Client: The target is the mRNA interferase MazF from Pseudomonadota: MALLYQPRPGEVVMCDFQGYVAPEMIKRRPVVVLARNRRNRQLVTVVPLSTTAPNPLEAYHHQLAQSPLPNAQGIACWAKCDMVATVSLARLDRCKAGRGKYVAPMLPTPDLASIRAGVAIALGVP

The starting nanobody, numbered sequentially along its chain, is: QVQLVQSGGGLVQAGGSLRLSCAASVRVDDLDFIGWYRQAPGKQRELVADIAFYGGTNYADSGKGRFTISRDNAKNTVYLQMNRLKPEDTAVYYCHAEDYFGGRTEAWGQGTQVTVSS

The predicted pose of the binder on its target:
Amino acid sequence: MALLYQPRPGEVVMCDFQGYVAPEMIKRRPVVVLARNRRNRQLVTVVPLSTTAPNPLEAYHHQLAQSPLPNAQGIACWAKCDMVATVSLARLDRCKAGRGKYVAPMLPTPDLASIRAGVAIALGVP
Amino acid sequence: QVQLVQSGGGLVQAGGSLRLSCAASVRVDDLDFIGWYRQAPGKQRELVADIAFYGGTNYADSGKGRFTISRDNAKNTVYLQMNRLKPEDTAVYYCHAEDYFGGRTEAWGQGTQVTVSS
Repeated sequence: MALLYQPRPGEVVMCDFQGYVAPEMIKRRPVVVLARNRRNRQLVTVVPLSTTAPNPLEAYHHQLAQSPLPNAQGIACWAKCDMVATVSLARLDRCKAGRGKYVAPMLPTPDLASIRAGVAIALGVP
Repeated sequence: QVQLVQSGGGLVQAGGSLRLSCAASVRVDDLDFIGWYRQAPGKQRELVADIAFYGGTNYADSGKGRFTISRDNAKNTVYLQMNRLKPEDTAVYYCHAEDYFGGRTEAWGQGTQVTVSS
């Protein structure tokens, strides 16, 4: 289901990257919202999350303090800040926490700040 | 259409253990959720355990601490290890998968009988 609201910075939601071309993100993946689009309320800018540790580790990668995903204690979670994308709310849905249960967890402020810094690094912004 | 083929099950005495297996026709880490439901005679089908594509596990209270779900991505197989079985665990166990990327569909295995004698 497409989200019926524009998610806040720091919210974690699922994103369906259908129609993207490998090696872009091409599957449904968790993402963290970095910014709302002020001119178009149907758009947000996101960074995908992964359980796969980057190799090699780059300056724009960030390991979250803990995974925000439901029932994911002990599972490592990485923000792939070089894969920042602007997507439509039509691609987004809340994270499934159980049958019929959906949540949009909020990242702690330090993790969001680190991800924003990682995006700046990936874009070559001083 | 995802195909799920179950193995394992059978008759065991109370306190015993069984391992159920479910082989999928696709990568199990490409399925949003895969796991088991069970249905005892005269009861509704209920979740036992499942595992999300990212590895997060969820357990029903009835089996928590006794049952362990795991997966082998190389074999496209998910396992349910059931320890310290009780007569009330007697049911038909069904493998179940949800696949939102495959057209928002779900699939069920053929079912396997687990019988726990006292």

Consultant: All structures and outcomes here are computed predictions, and none is a measurement.

Client: The first trial mutates the binder's aspartate 30 to isoleucine in CDR1 and phenylalanine 101 to tryptophan in CDR3. What do they touch beforehand?

Consultant: The starting design has no reliable placement, so no contacts can be assigned. The variant ranks worse and is equally unsettled, leaving no structural explanation. The start remains the incumbent, our best so far.

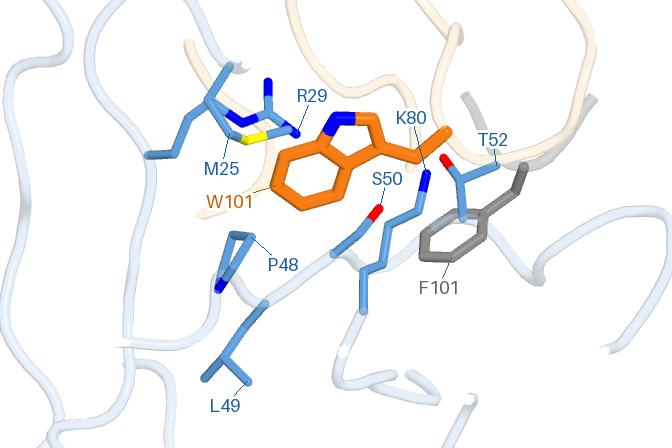
Phenylalanine 101 to tryptophan near target Arg29, Pro48 and Leu49, with the old binder overlaid on the new pose, the old side chain gray, the new orange and target residues blue. Throughout, dashed lines are the polar contacts of just the one model drawn; some don't hold up in repeat predictions, and the text doesn't count them.

Client: What about threonine 57 to isoleucine in CDR2, with tyrosine 100 to lysine in CDR3?

Consultant: Again, neither has known contacts. This pair ranks far better and becomes the incumbent. A credible pose appears, with Ile57 grazing target Asn71 and Lys100 lying against target Arg28. Those positive charges should repel, though lysine's flexible chain may fit where a ring cannot. Neither mutation can take sole credit.

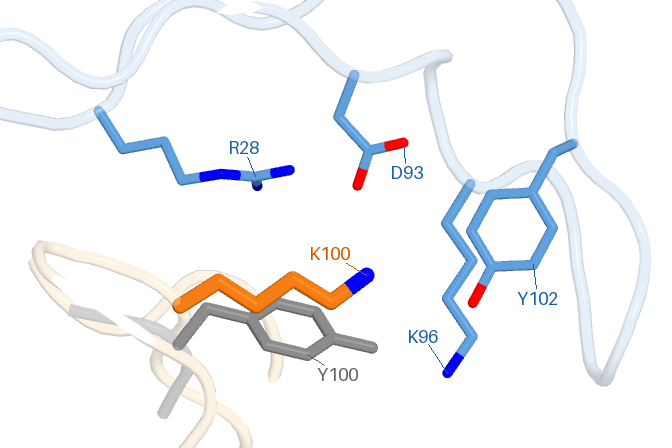
Tyrosine 100 to lysine, with target Arg28, Asp93, Lys96 and Tyr102.

Client: Next, aspartate 99 to serine and phenylalanine 101 to glycine?

Consultant: Asp99 has no consistent partner, while Phe101 rests on target Asp16, Lys27 and Arg28. The ranking is about the same, so the incumbent stays. Neither replacement holds a contact, and binder Arg27 comes near the like-charged target Lys27. Apparently the ring contributes little on this charged patch.

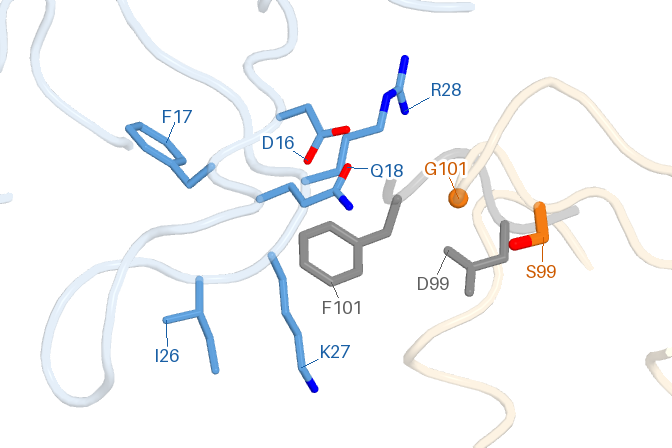
Phenylalanine 101 to glycine and aspartate 99 to serine, with target Asp16, Lys27 and Arg28.

Client: How does phenylalanine 53 to tryptophan fare with lysine 100 to tyrosine?

Consultant: Phe53, in CDR2, covers target Met14 and Pro30, and Lys100 meets target Arg28. The variant ranks far worse, with no dependable pose. Tryptophan may be too large for that hydrophobic spot, but undoing the lysine could also account for it.

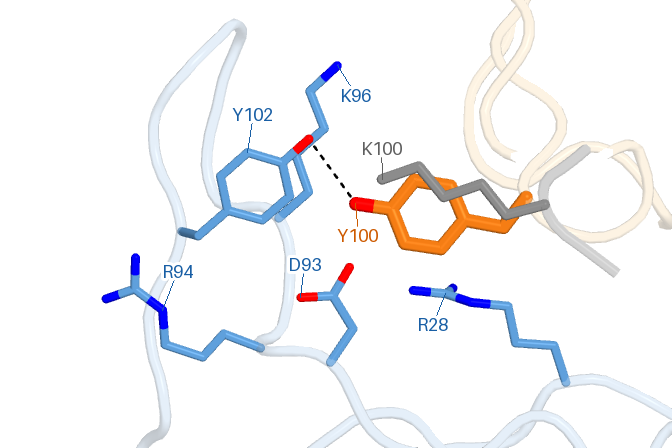
Lysine 100 to tyrosine, with target Arg28, Asp93 and Lys96.

Client: And tyrosine 54 to phenylalanine, again with lysine 100 to tyrosine?

Consultant: Tyr54 lies against target Leu69, Pro70 and Ala72 and hydrogen-bonds to the Pro70 backbone, while Lys100 adjoins target Arg28. This too ranks far worse, and the placement becomes uncertain. Phenylalanine has no hydroxyl to donate a hydrogen bond, which may matter, though the reversion at 100 confounds the comparison.

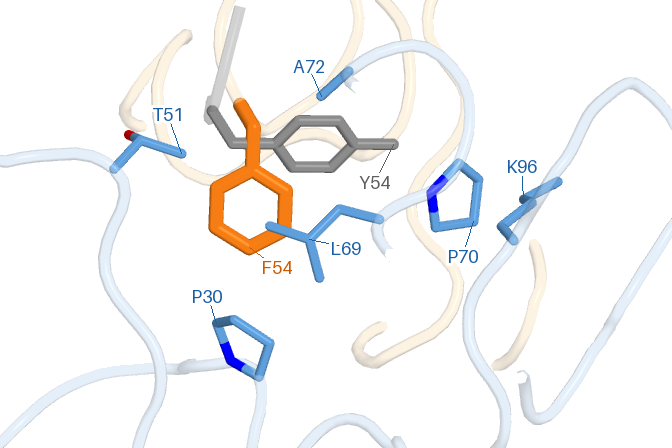
Tyrosine 54 to phenylalanine, with target Leu69, Pro70 and Ala72.

Client: What happens with glycine 55 to alanine and phenylalanine 101 to isoleucine?

Consultant: Gly55 just brushes target Ile75, and Phe101 sits on target Asp16, Lys27 and Arg28. The result ranks far worse, without a trustworthy pose. Since losing the ring at 101 is tolerated earlier, I suspect CDR2 needs glycine's flexibility, or branched isoleucine fits poorly.

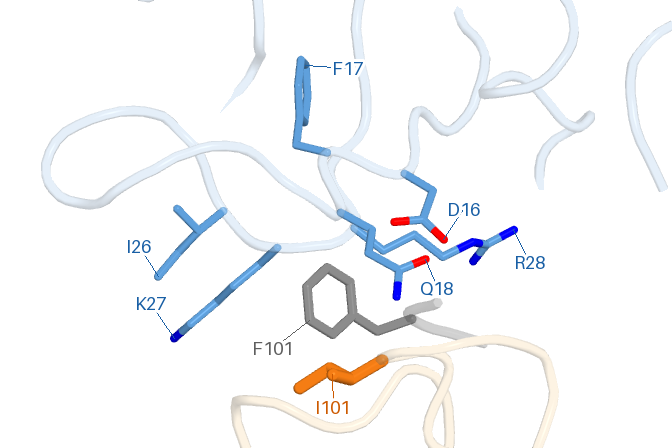
Phenylalanine 101 to isoleucine, overlaid on the earlier pose, with target Asp16, Lys27 and Arg28.

Client: Then phenylalanine 33 to isoleucine, with tyrosine 54 to arginine?

Consultant: Phe33, in CDR1, leans on target Lys96, and Tyr54 on the target's Pro70 loop. Together the mutations rank far worse, and no clear pose survives. Both remove rings that probably supply useful packing, and arginine brings charge to a largely nonpolar patch.

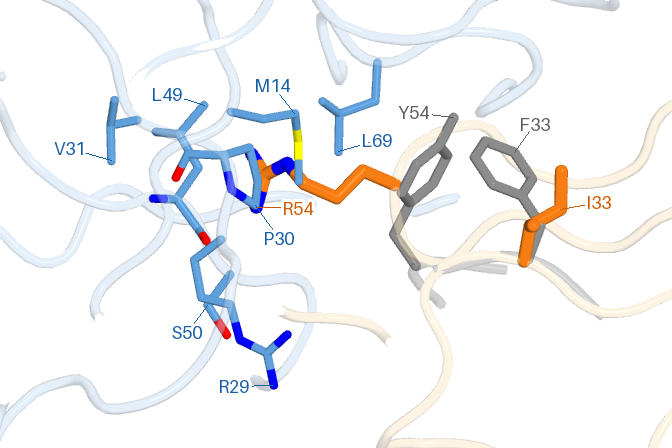
Tyrosine 54 to arginine and phenylalanine 33 to isoleucine, overlaid on the earlier pose, with target Met14, Pro30 and Leu69.

Client: Suppose tyrosine 54 to tryptophan accompanies lysine 100 to tyrosine?

Consultant: The old partners are the target's Leu69, Pro70 and Ala72 for Tyr54, and its Arg28 for Lys100. This ranks worse, though a pose remains. Trp54 keeps Leu69 and the Pro70 backbone bond, trading Ala72 for target Met14. Tyr100 packs against Arg28, which binder Phe101 no longer does. The milder decline than with phenylalanine at 54 suggests that a ring able to donate a hydrogen bond helps.

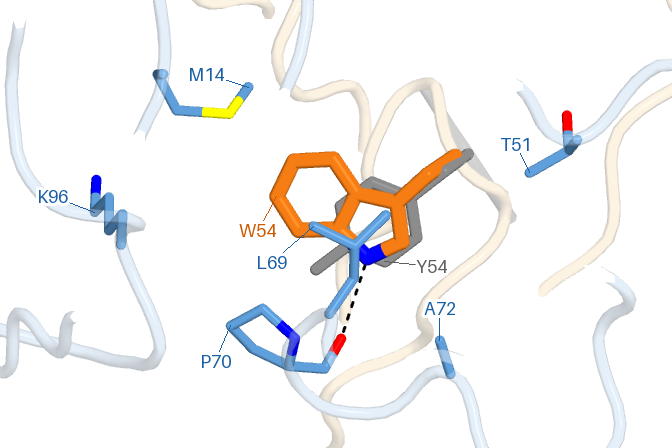
Tyrosine 54 to tryptophan, with target Met14, Leu69, Pro70 and Ala72.

Client: What of asparagine 58 to methionine and phenylalanine 101 to glutamine?

Consultant: Asn58, in CDR2, skims target Asn71, Ala97 and Gly98, while Phe101 covers target Asp16, Lys27 and Arg28. The pair ranks better and is carried forward as the incumbent. Met58 settles against Gly98. Gln101 still packs against Lys27 and hydrogen-bonds to Asp16 and the Arg28 backbone. An amide plausibly suits this polar patch better than a ring, though methionine may share the credit.

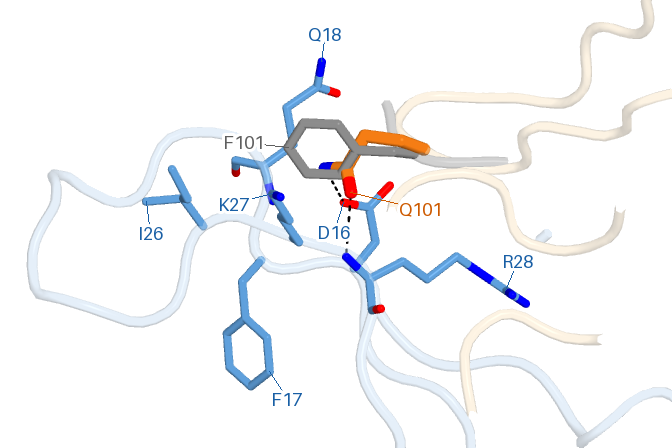
Phenylalanine 101 to glutamine, with target Asp16, Lys27 and Arg28.

Client: How about glycine 56 to serine with glycine 103 to phenylalanine?

Consultant: Gly56 lightly touches target Pro70, Asn71 and Ile75, and Gly103 grazes target Asp16. The design ranks far worse and loses its defined placement. Either new side chain could crowd the target or restrict a turn in its own loop.

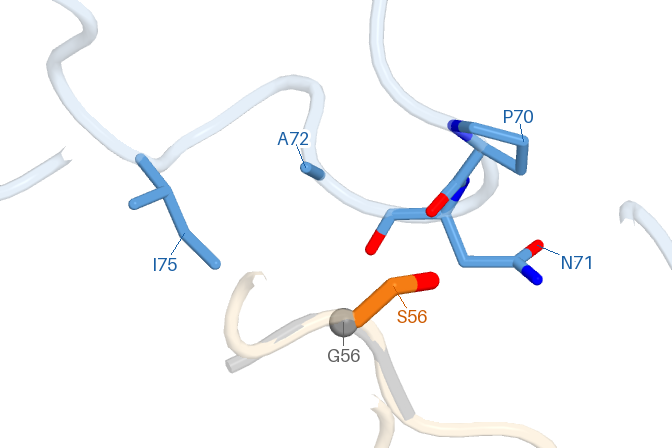
Glycine 56 to serine, overlaid on the earlier pose, with target Pro70, Asn71 and Ile75.

Client: And tyrosine 54 to methionine with glycine 102 to asparagine?

Consultant: Tyr54 holds the target's Pro70 loop, and binder Gly102 hydrogen-bonds through its backbone to target Asp16. It ranks far worse, with no convincing pose. Methionine offers neither ring nor side-chain donor, and asparagine may reshape the CDR3 backbone.

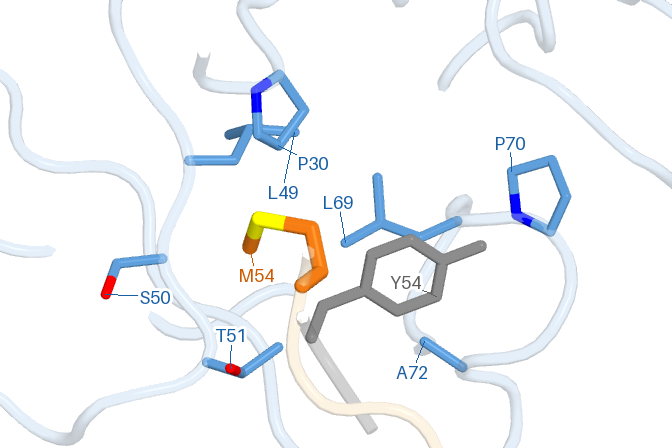
Tyrosine 54 to methionine, with target Leu69, Pro70 and Ala72.

Client: Where do glutamate 98 to serine and glycine 102 to aspartate land?

Consultant: Binder Glu98 forms a salt bridge with target Lys96, and Gly102 has its backbone bond to target Asp16. They rank far worse. Neither replacement keeps a stable contact, and Lys100 stops packing against target Arg28, although Tyr54 picks up target Met14. Serine cannot replace the charge pair, and aspartate would likely repel Asp16.

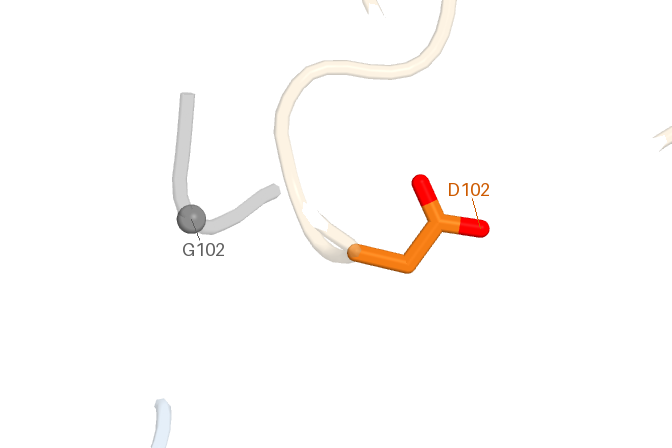
Glycine 102 to aspartate, with the old binder overlaid on the new pose and no target residue near enough to draw.

Client: What follows from isoleucine 57 to leucine and glutamine 101 to tyrosine?

Consultant: Ile57 grazes target Asn71, while Gln101 engages target Asp16, Lys27 and the Arg28 backbone. This variant ranks far worse, and the binder shifts. Leu57 still grazes Asn71, but Tyr101 reaches target Met14, Arg28 and Asp93, hydrogen-bonding to the last. Arg28 gains a salt bridge from binder Asp30 and packing from Phe53 but loses Lys100, and Gly102 lets go of Asp16. The ring seems to draw CDR3 away from its polar contacts.

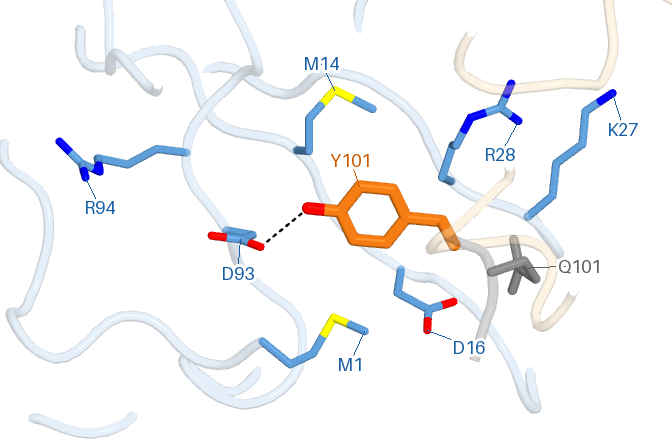
Glutamine 101 to tyrosine, with target Met14, Asp16, Arg28 and Asp93.

Client: And tyrosine 54 to tryptophan with glutamine 101 to phenylalanine?

Consultant: Tyr54 bonds to the target's Pro70 backbone, and Gln101 to its Asp16 and Arg28 backbone. The combination ranks far worse. Trp54 retains that bond and target Leu69, but not Ala72. Phe101 spreads over target Met14, Asp16, Arg28, Leu92 and Asp93. Binder Asp32 now packs against Arg28, and Lys100's charge moves away from it. Broader packing apparently fails to repay glutamine's hydrogen bonds, though tryptophan may cost something too.

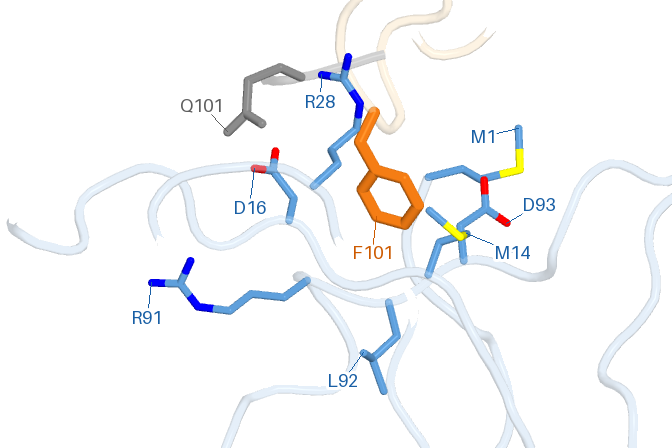
Glutamine 101 to phenylalanine, with target Met14, Asp16, Arg28, Leu92 and Asp93.

Client: What about aspartate 99 to asparagine and arginine 104 to lysine?

Consultant: Neither CDR3 residue has a lasting partner on the target. The variant ranks better, making it the incumbent. The replacements make no regular contact either, but Lys100 gains a hydrogen bond to target Tyr102. Gln101 adds packing against target Asp16 and Gln18 while losing its Arg28 backbone bond. The benefit may be indirect, through the loop's shape.

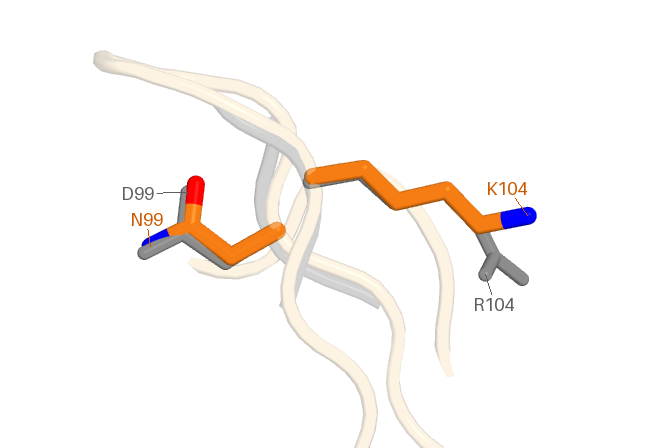
Aspartate 99 to asparagine and arginine 104 to lysine, with no target residue near enough to draw.

Client: Now alanine 52 to methionine with isoleucine 57 to threonine?

Consultant: Ala52 has no persistent contact, and Ile57 brushes target Asn71. These rank far worse. Thr57 still brushes Asn71, and Met52 skims target Pro70, Asn71 and Lys96. Phe53 loses its packing against target Arg29, Lys100 its bond to target Tyr102, and Gln101 its bond to target Asp16. Methionine may wedge the surfaces apart, or isoleucine may have been supporting CDR2.

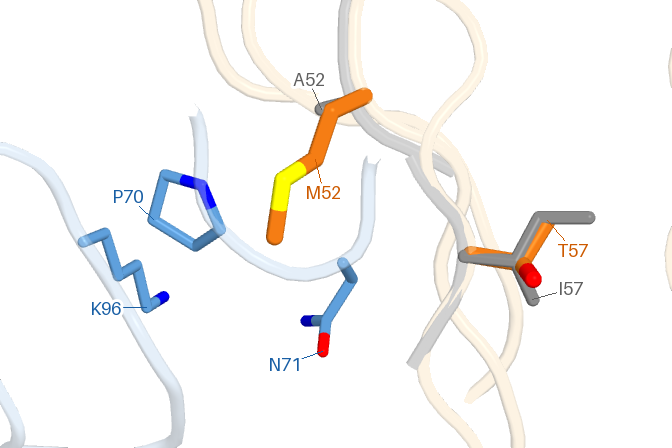
Alanine 52 to methionine and isoleucine 57 to threonine, with target Pro70, Asn71 and Lys96.

Client: And tyrosine 54 to isoleucine with glycine 55 to asparagine?

Consultant: Tyr54 packs and hydrogen-bonds at the target's Pro70 loop, and Gly55 lightly meets target Ile75. The pair ranks far worse, leaving no reliable pose. Losing the ring and its donor, or the neighboring glycine's flexibility, could each explain it.

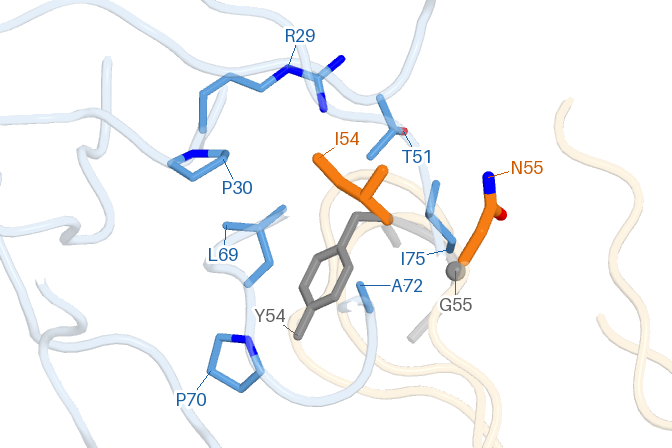
Tyrosine 54 to isoleucine and glycine 55 to asparagine, with target Leu69, Pro70, Ala72 and Ile75.

Client: Which design is best overall?

Consultant: The incumbent carrying Ile57, Met58, Asn99, Lys100, Gln101 and Lys104. It ranks far better than the start and has a confidently predicted interface: QVQLVQSGGGLVQAGGSLRLSCAASVRVDDLDFIGWYRQAPGKQRELVADIAFYGGIMYADSGKGRFTISRDNAKNTVYLQMNRLKPEDTAVYYCHAENKQGGKTEAWGQGTQVTVSS

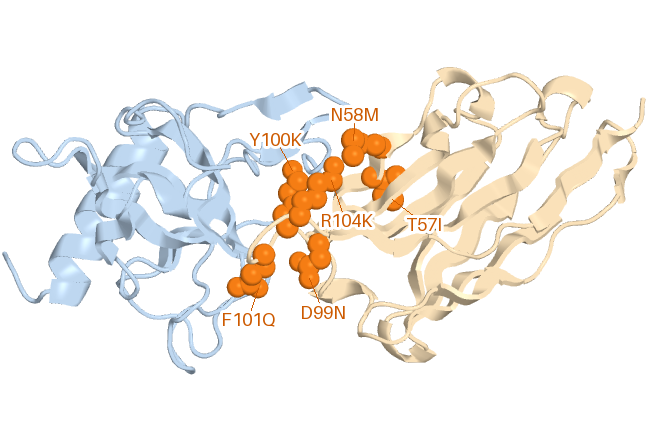
The final complex, with the target pale blue, the binder pale orange and side chains that differ from the start as orange spheres.

Client: So what does this target want from a binder?

Consultant: The predictions favor aromatic packing from CDR2: Phe53 on target Met14, Arg29 and Pro30, and Tyr54 on target Leu69, Pro70 and Ala72, with a hydrogen bond to the Pro70 backbone. Nearby, Met58 rests on target Gly98.

The charged surface suits polar partners. Binder Asp30, Asp32 and Glu98 form salt bridges with target Lys27, Arg28 and Lys96 respectively, and Phe33 also packs against Lys96. Gln101 hydrogen-bonds to target Asp16 and the Ile26 backbone, while Gly102's backbone also bonds to Asp16. Lys100 reaches target Tyr102 and is favored despite the neighboring positive Arg28.

The predictions argue against rings in place of Lys100 or Gln101, replacing Tyr54, adding bulk at 52 or 53, removing Glu98's charge, and giving side chains to the binder's glycines at 55, 56, 102 and 103. Because the mutations come in pairs, each of these preferences remains an inference.